Target, the copper chaperone CopZ from Ornithinibacillus (residues unprefixed): MEQTISLEIKGMHCPNCPAKIERSLTKLDGVSKVEVYYEEENGFVTFDPSKVDVVHIINRISKLGFDATTKVTNQA

Starting antibody Fv (heavy chain H:, light chain L:, each numbered sequentially): VH: EVQLLESGPGLVKPSQTLSLTCTVSGGSISDSRYNWSWIRQHPGKGLEWIGYIDYSGSTNYNPSLKSRVAMSVDTSKNQFSLTLSSVTAADTAVYYCARALADSHNFLIWGQGTLVTVSS VL: DIQMTQSPSSLSASVGDRVTIACRASQSINIALNWYQQKPGKAPKLLIYAAQFLYSGVPSRFSGSGSGTDFTLTISSVRPEDFATYFCQQGYSDVLTFGQGTKVDIK

Predicted structure:
Amino acid sequence: MEQTISLEIKGMHCPNCPAKIERSLTKLDGVSKVEVYYEEENGFVTFDPSKVDVVHIINRISKLGFDATTKVTNQA
Amino acid sequence: EVQLLESGPGLVKPSQTLSLTCTVSGGSISDSRYNWSWIRQHPGKGLEWIGYIDYSGSTNYNPSLKSRVAMSVDTSKNQFSLTLSSVTAADTAVYYCARALADSHNFLIWGQGTLVTVSS
Amino acid sequence: DIQMTQSPSSLSASVGDRVTIACRASQSINIALNWYQQKPGKAPKLLIYAAQFLYSGVPSRFSGSGSGTDFTLTISSVRPEDFATYFCQQGYSDVLTFGQGTKVDIK
């Protein structure tokens, strides 16, 4: 049931920014893993789509003052 | 497993009030992650969203129906309800209840639907 | 209100054809676009959420794309069980709207 998405994350101007995003998203029911990378300006979120949606994840990051967009997923 | 089931009269006379109840099983209507909707489909036609309600009773209605629609929630019975006043033949449709995530409004869980016919 | 316009309204396809359905929003909805399949006498079934993500159990021949105002549902190789009506729906605003639907008939 879980999915992992990849995000581009802009506006991280401090070394504590990844941890701030990770703590906030981990509090969402349905999110099981969050990895945010400062130098790469990206992140990965693993979640249950029946409990939380990609739109909700992006909006939460926006409320923290960062700008997240989804990467286009490759499809075979 | 969460399930939704519509109940109510299948036949309503013109000018009367249509009343439907959706019973939630396998989950809680008090779960704040979700909004609870009524959606209808006229014969051979598309889907028309009627409104949603959350567990606290906060509502949003389709502006085209707003003057005739009321929704309520009964947390003790794990149910939410629809009334549509002053019905005409144009209100004949299959009525669905459905649950969506509150932030994204994606309808994962639907009832089976109940046909309501407005006829003399 | 955000108006959702689907095209075409109906189409016929042979098994194995690639089918493409378009959905246009009257204003930007970012990625808050859902696709549903409905078979006669049944409730709609969620296929795709947030424009491109397949819901669990949906066959990989279905794909979604787009952001902003222009969205596409694609069936890469249509099968007999794909005979149905397809709806897009925006989840951006608190006043929810569906497209008018696209009926896919199998020749």
């Amino acid at each position: 049931m879980e999915q992992t998405i990849s995000l581009e994350i802009k506006g991280m101007h401090c070394p504590n920014c990844p941890a701030k995003i990770e703590r906030s998203l981990t509090k969402l029911d349905g999110v099981s893993k969050v990895e945010v990378y400062y130098e790469e300006e990206n992140g990965f979120v693993t979640f249950d789509p029946s409990k939380v949606d990609v739109v909700h994840i992006i909006n939460r990051i926006s409320k923290l003052g960062f700008d997240a967009t989804t990467k286009v997923t490759n499809q075979a | 497993e969460v399930q939704l089931l519509e109940s109510g009269p299948g036949l309503v006379k013109p000018s009367q009030t249509l009343s439907l109840t959706c019973t939630v099983s396998g989950g809680s209507i008090s779960d704040s992650r979700y909004n609870w909707s009524w959606i209808r489909q006229h014969p051979g036609k598309g889907l028309e969203w009627i409104g949603y309600i959350d567990y606290s009773g906060s509502t949003n209605y389709n502006p085209s129906l707003k003057s005739r629609v009321a929704m309520s929630v009964d947390t003790s019975k794990n149910q939410f309800s629809l009334t549509l006043s002053s019905v005409t033949a144009a209100d004949t449709a299959v009525y669905y209840c459905a649950r969506a995530l509150a932030d994204s409004h994606n309808f994962l869980i639907w009832g089976q639907g109940t046909l309501v016919t407005v006829s003399s | 209100d955000i108006q959702m316009t689907q095209s075409p309204s109906s189409l016929s396809a042979s098994v194995g054809d690639r089918v493409t359905i378009a959905c246009r929003a009257s204003q930007s909805i970012n990625i808050a676009l859902n696709w549903y399949q409905q078979k006669p006498g049944k409730a709609p079934k969620l296929l795709i959420y947030a424009a491109q993500f397949l819901y669990s159990g949906v066959p990989s021949r279905f794909s979604g794309s787009g952001s902003g105002t222009d969205f596409t549902l694609t069936i890469s190789s249509v099968r007999p069980e794909d005979f149905a009506t397809y709806f897009c729906q925006q989840g951006y605003s608190d006043v929810l709207t569906f497209g008018q639907g696209t009926k896919v008939d199998i020749k």

All structures and binding outcomes here come from computational prediction, not from measurement.

## L:F53I

Of the parent and the L:F53I mutant, the parent is the better predicted binder. In CDR-L2, L:F53 rests against I5, V54 and T70 of the target, whereas the isoleucine mutant cannot be placed with confidence. Hydrophobicity alone seems insufficient here; the patch may need a broad, flat ring.

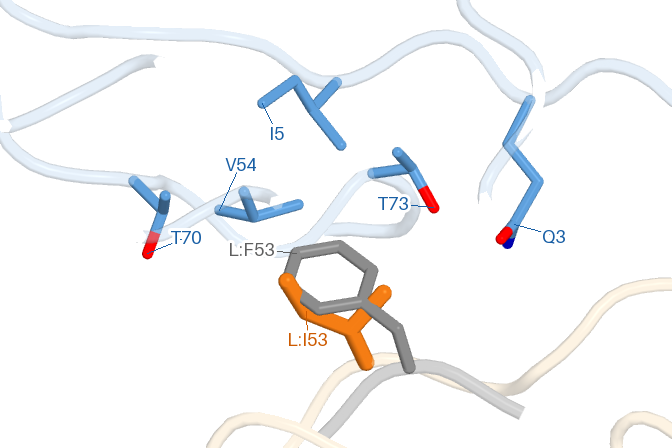
L:F53I near Q3, I5, V54, T70 and T73, with the old side chain gray, the new one orange and target residues blue. These views use one predicted model apiece and draw its polar contacts as dashes; the text follows the consensus of the predictions, so the two can differ.

## H:R33W

H:R33W is predicted to be unfavorable for binding. The parent's CDR-H1 arginine forms a salt bridge with D29 in a target loop. Tryptophan gives up that charge and adds a rigid ring system, which may fit poorly, and no reliable binding mode emerges.

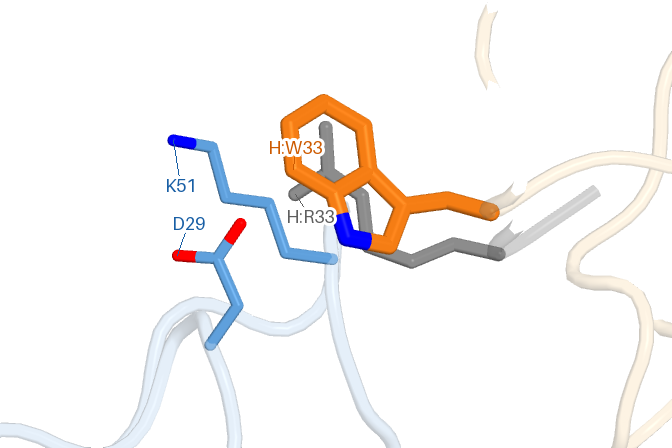
H:R33W beside target residues D29 and K51.

## H:R33V

In the H:R33V mutant, the modelled hold on the target is much stronger. Valine trades the salt bridge for packing against D29 and K51. The gain comes even though H:D31 now lies near the like-charged D29, suggesting that a compact nonpolar fit matters more here than charge pairing. This mutant becomes the parent.

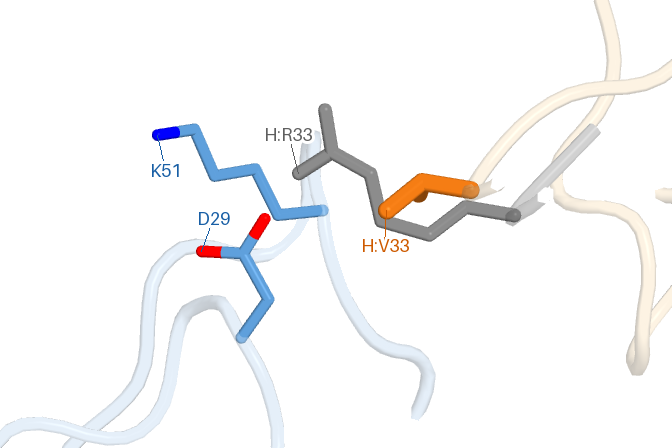
H:R33V with D29 and K51 of the target.

## L:Y49R

Given L:Y49R, the model expects greatly diminished binding. The framework tyrosine hydrogen-bonds to Q3 and lies against P49 and D53. Arginine keeps the Q3 and P49 contacts and forms a salt bridge with D53, while L:A32 gains contact with V55. However, H:S104 and H:N106 lose their hydrogen bonds to D53, and H:V33 leaves K51. The new bridge apparently comes at the heavy chain's expense.

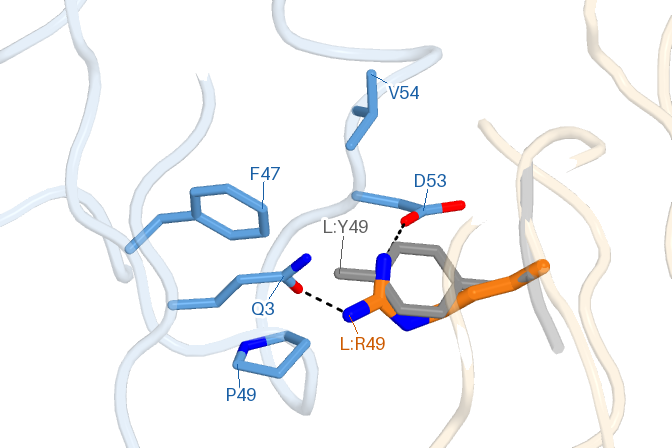
L:Y49R among target residues Q3, F47, P49, D53 and V54.

## H:D103H and H:S104T

The model indicates that H:D103H and H:S104T together greatly strengthen the interface. In CDR-H3, H:H103 still touches the target's H56 but lacks the aspartate's hydrogen bond to it. H:T104 loses the serine's hydrogen bond to D53 while extending its packing from D53 to V55 and H56. Better coverage of the start of this helix may explain the gain, though neither substitution can be credited alone. Both carry forward.

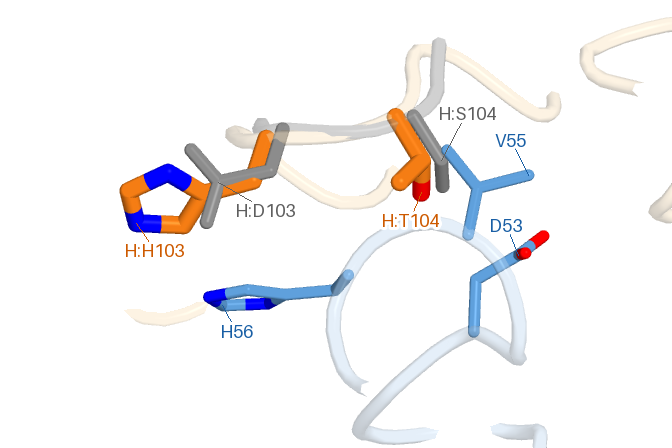
H:D103H and H:S104T with target residues D53, V55 and H56.

## L:A50Y

Compared with the parent, L:A50Y is predicted to reduce affinity sharply. The small CDR-L2 alanine sits against V54, and with tyrosine the complex becomes uncertain. There is probably too little room for a ring so close to the helix.

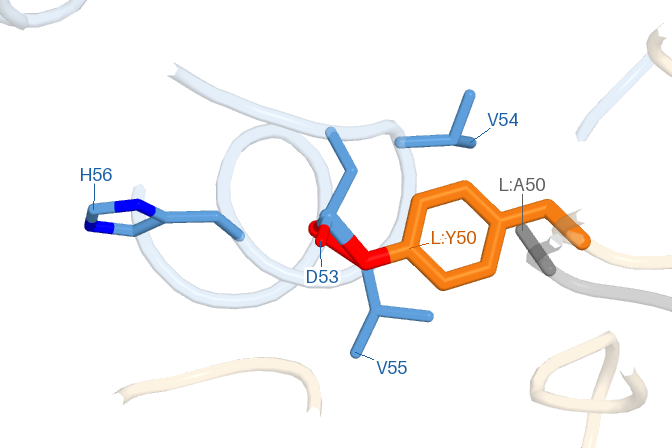
L:A50Y beside D53, V54, V55 and H56 of the target.

## L:I31F

Between the parent and the L:I31F mutant, the prediction favors the parent. In CDR-L1, isoleucine contacts V55, while phenylalanine spreads across V54, V55 and I58. The wider contact does not explain the decline, though the ring may match the helix surface less well.

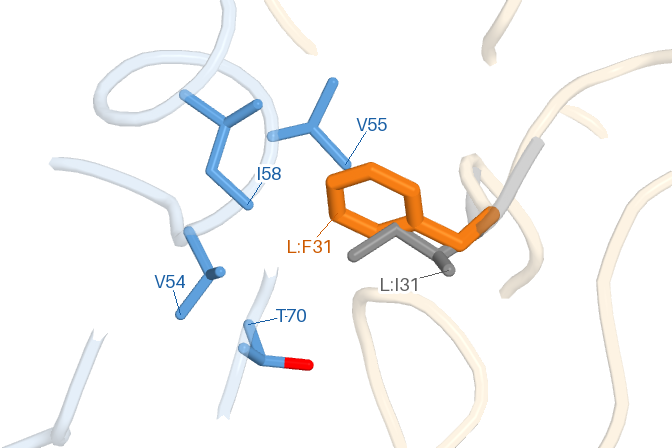
L:I31F near target residues V54, V55, I58 and T70.

## H:L101H

H:L101H is modelled as highly unfavorable for binding. This CDR-H3 leucine nestles against the target loop at K51, V52 and D53, and histidine leaves the binder without a dependable placement. A flat, polar ring seems a poor substitute for the aliphatic side chain.

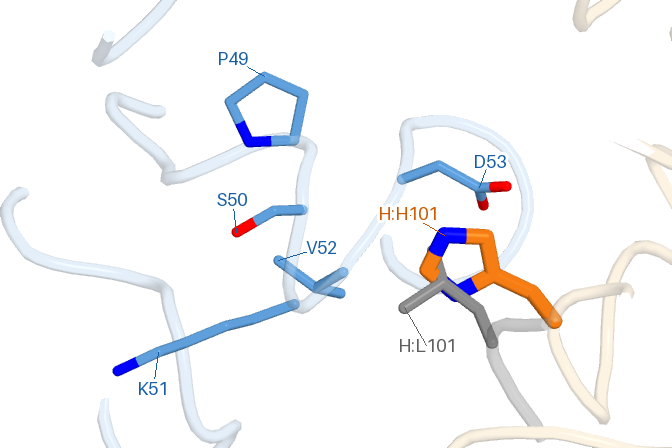
H:L101H along the target loop from P49 to D53.

## L:L54M

In the L:L54M mutant, the predicted hold on the target is essentially unchanged. Both residues hydrogen-bond to Q3 through their own backbone in CDR-L2, which probably explains why the side chain matters little. The parent keeps leucine.

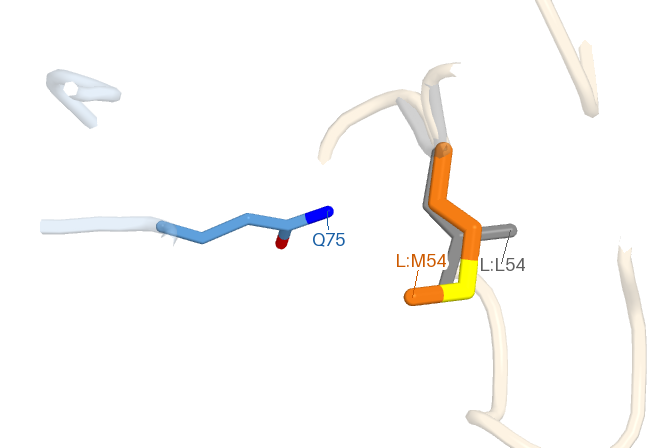
L:L54M with the target's Q75.

## H:L101F

With H:L101F, the model expects much poorer binding. Leucine's fit against K51, V52 and D53 gives way to an uncertain complex. Phenylalanine is nonpolar yet fares as badly as histidine, which points to shape as a constraint.

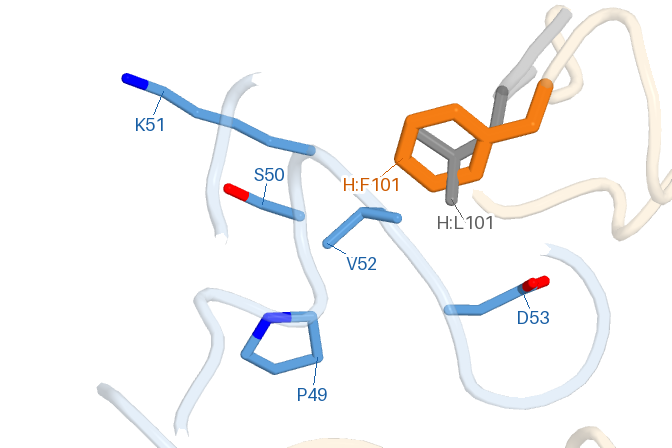
H:L101F beside target residues P49 through D53.

## H:N106W

According to the model, H:N106W severely weakens the interface. The CDR-H3 asparagine touches D53 and hydrogen-bonds to it, while the tryptophan mutant has no convincing bound arrangement. The indole probably crowds an area where several binder side chains converge.

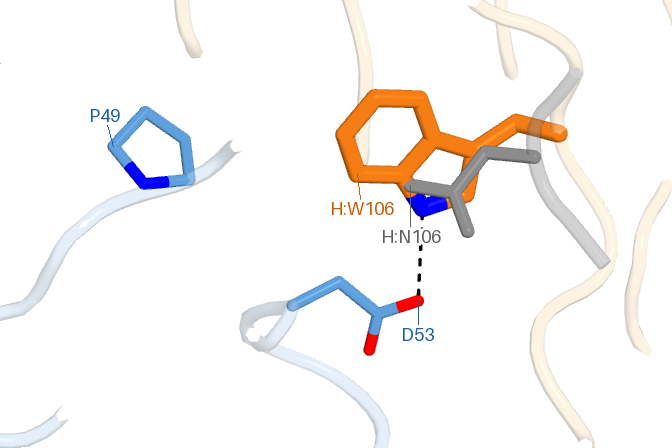
H:N106W near the target's P49 and D53.

## H:V33P and L:Q52R

Relative to the parent, H:V33P with L:Q52R is predicted to lower affinity greatly. Proline keeps valine's contact with K51 but loses D29, and H:D31 no longer sits near that acid. In CDR-L2, arginine retains glutamine's hydrogen bond to T70 but exchanges the one to T73 for the K71 backbone. Proline may distort CDR-H1, or arginine may be unwelcome near a lysine; the pair does not reveal which is responsible.

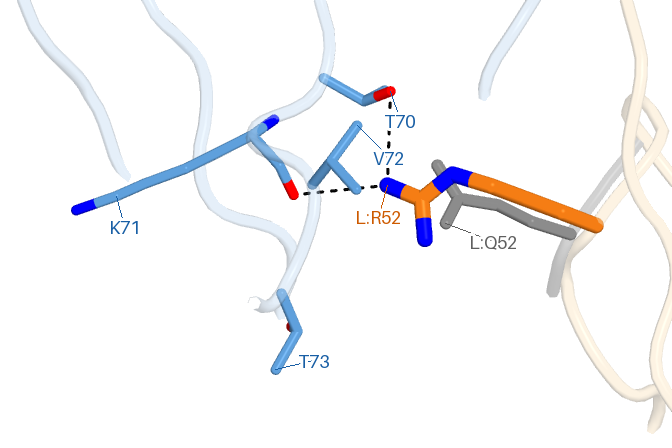
L:Q52R beside target residues T70, K71, V72 and T73.

## L:F53Y

Of the parent and the L:F53Y mutant, neither is clearly the better predicted binder. Tyrosine covers I5, V54 and T70 just as phenylalanine does. Alongside the isoleucine result, this suggests that the aromatic ring matters and the hydroxyl adds little. Phenylalanine stays.

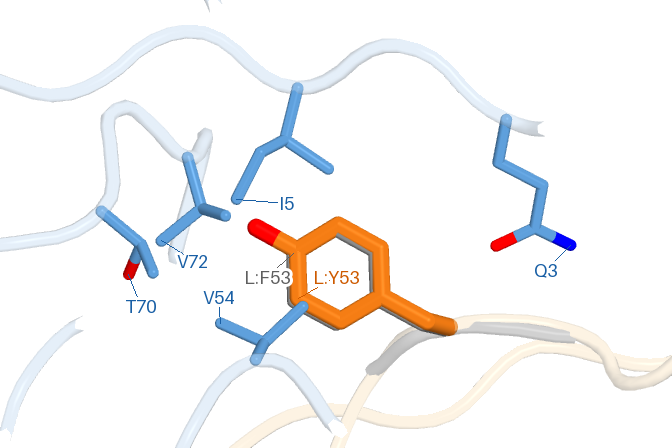
L:F53Y among target residues Q3, I5, V54, T70 and V72.

## H:L101G

H:L101G is computed to be very unfavorable for binding. Glycine removes the side chain that meets K51, V52 and D53, and the model cannot settle on a complex. Since both rings also fare badly, this site appears to need filling by something of leucine's size and shape.

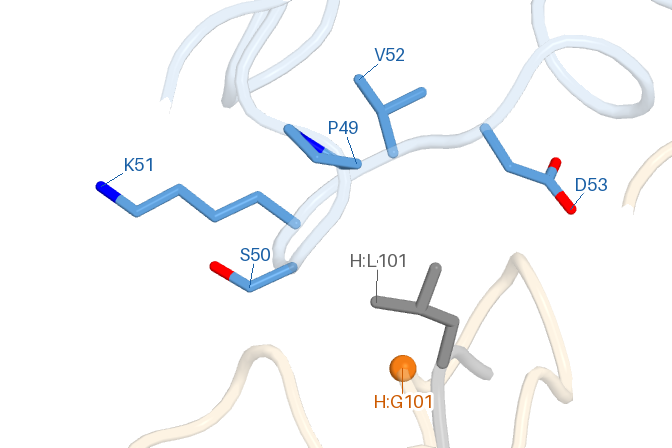
H:L101G facing the target loop from P49 to D53.

## L:I31V

In the L:I31V mutant, the modelled grip on the target is weaker. Isoleucine's contact with V55 shrinks to a light brush against V55 and I58, and new packing of L:A32 on V55 does not compensate. With phenylalanine also worse, isoleucine seems the best size match of those tried.

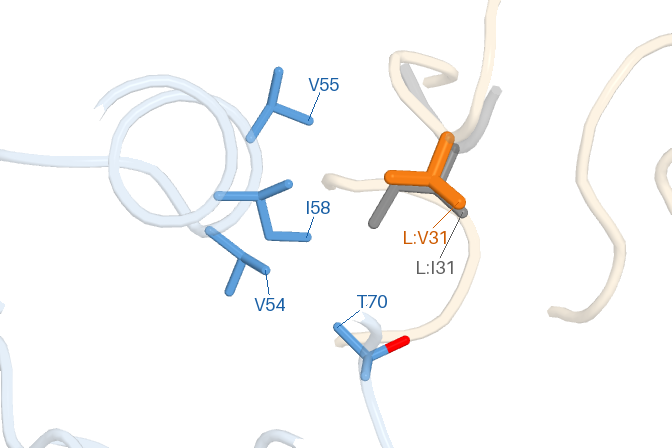
L:I31V near V54, V55, I58 and T70 of the target.

## L:Y55M

Given L:Y55M, the model expects diminished binding. The CDR-L2 tyrosine lies against P49 and S50, whereas methionine makes no lasting contact with the target. A new backbone hydrogen bond from L:L54 to Q75 does not offset this. Aromatic rings often pack well on proline, which a flexible chain may fail to reproduce.

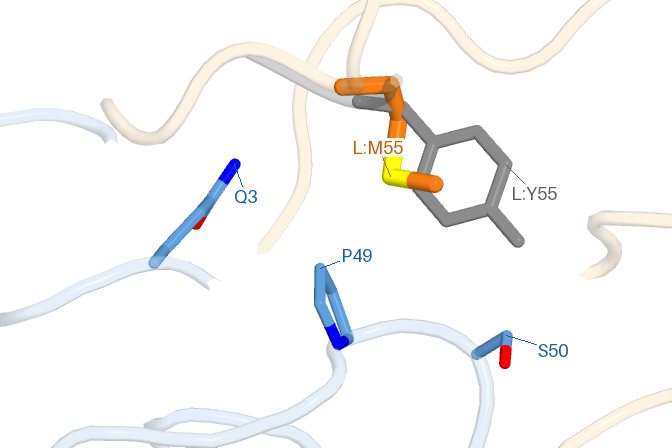
L:Y55M with target residues Q3, P49 and S50.

## L:A32V and L:Y49R

The model suggests that L:A32V with L:Y49R greatly weakens the interface. In CDR-L1, valine firms up alanine's marginal contact with V55. Arginine keeps the Q3 hydrogen bond and again forms a salt bridge with D53, but loses tyrosine's contact with F47. Meanwhile, H:L101 and H:T104 lose their packing on D53, and H:V33 leaves D29. The resemblance to L:Y49R alone implicates arginine, leaving valine's own effect unknown.

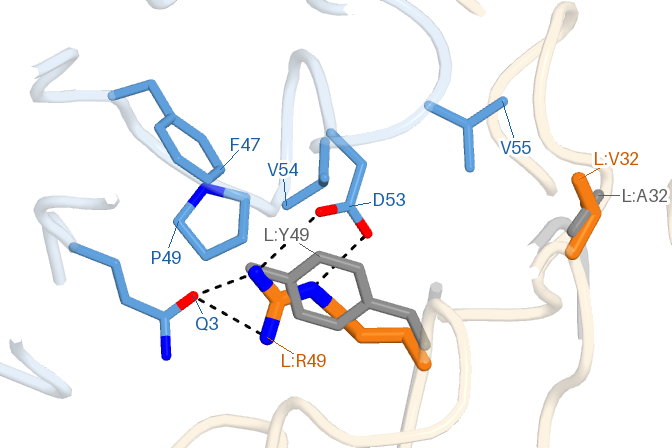
L:A32V and L:Y49R among target residues Q3, F47, P49, D53, V54 and V55.

## L:A50D

Compared with the parent, L:A50D is predicted to enhance affinity. Alanine touches only V54; aspartate contacts D53, V54 and V55 and hydrogen-bonds to the backbone of both valines. H:T104 also gains a hydrogen bond to D53. The short carboxylate probably caps exposed amides at the start of the helix, where tyrosine seems too bulky, and this appears to outweigh repulsion from D53. The substitution is kept.

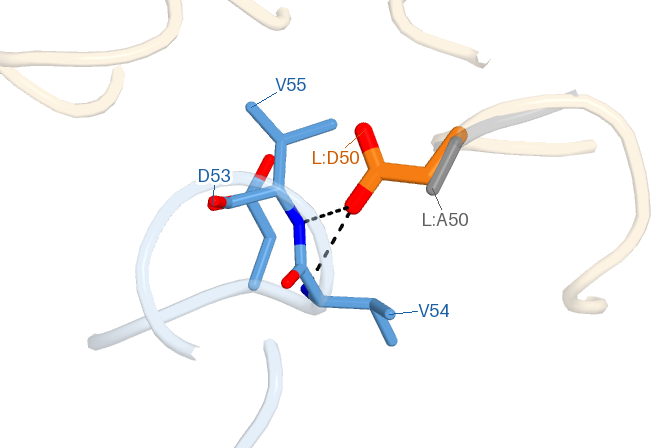
L:A50D beside the target's D53, V54 and V55.

## The resulting design

The best design overall carries H:R33V, H:D103H, H:S104T and L:A50D. Its interface is confidently modelled, and it is predicted to bind far better than the starting antibody.

Final sequence: VH: EVQLLESGPGLVKPSQTLSLTCTVSGGSISDSVYNWSWIRQHPGKGLEWIGYIDYSGSTNYNPSLKSRVAMSVDTSKNQFSLTLSSVTAADTAVYYCARALAHTHNFLIWGQGTLVTVSS VL: DIQMTQSPSSLSASVGDRVTIACRASQSINIALNWYQQKPGKAPKLLIYDAQFLYSGVPSRFSGSGSGTDFTLTISSVRPEDFATYFCQQGYSDVLTFGQGTKVDIK

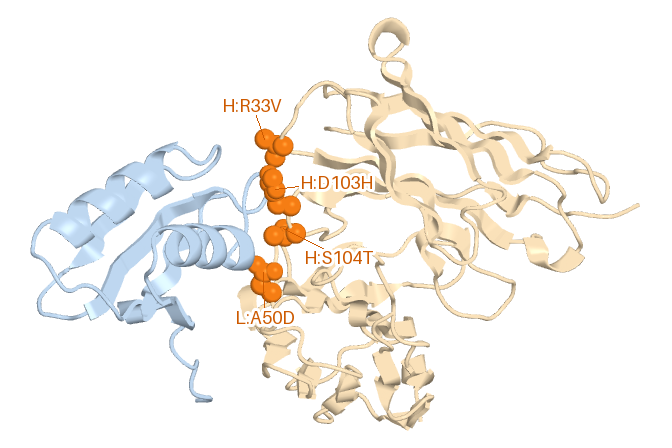
The whole final complex, with the target pale blue, the binder pale orange and the side chains that differ from the start as orange spheres.

## What CopZ wants from a binder

The predictions favor a close fit around the P49–D53 loop and the helix beginning at V54. On the heavy chain, that means leucine at H:101 against K51, V52 and D53, and a compact valine at H:33 against D29 and K51. Histidine at H:103 and threonine at H:104 are favored as a pair over the helix start.

On the light chain, they favor a short hydrogen-bond acceptor, aspartate, at L:50 and isoleucine at L:31 against V55. Aromatic rings suit the neighboring surface: tyrosine at L:49 by Q3 and P49, phenylalanine or tyrosine at L:53 over I5, V54 and T70, and tyrosine at L:55 on P49. L:54 binds through its backbone and accepts leucine or methionine.

The predictions disfavor bulky rings at H:33, H:101, H:106, L:31 and L:50, and smaller side chains at H:101 and L:31. They also caution against designing by charge alone: arginine at L:49 gains a salt bridge with D53 yet lowers predicted affinity, while aspartate at L:50 raises it despite sitting beside that same acid.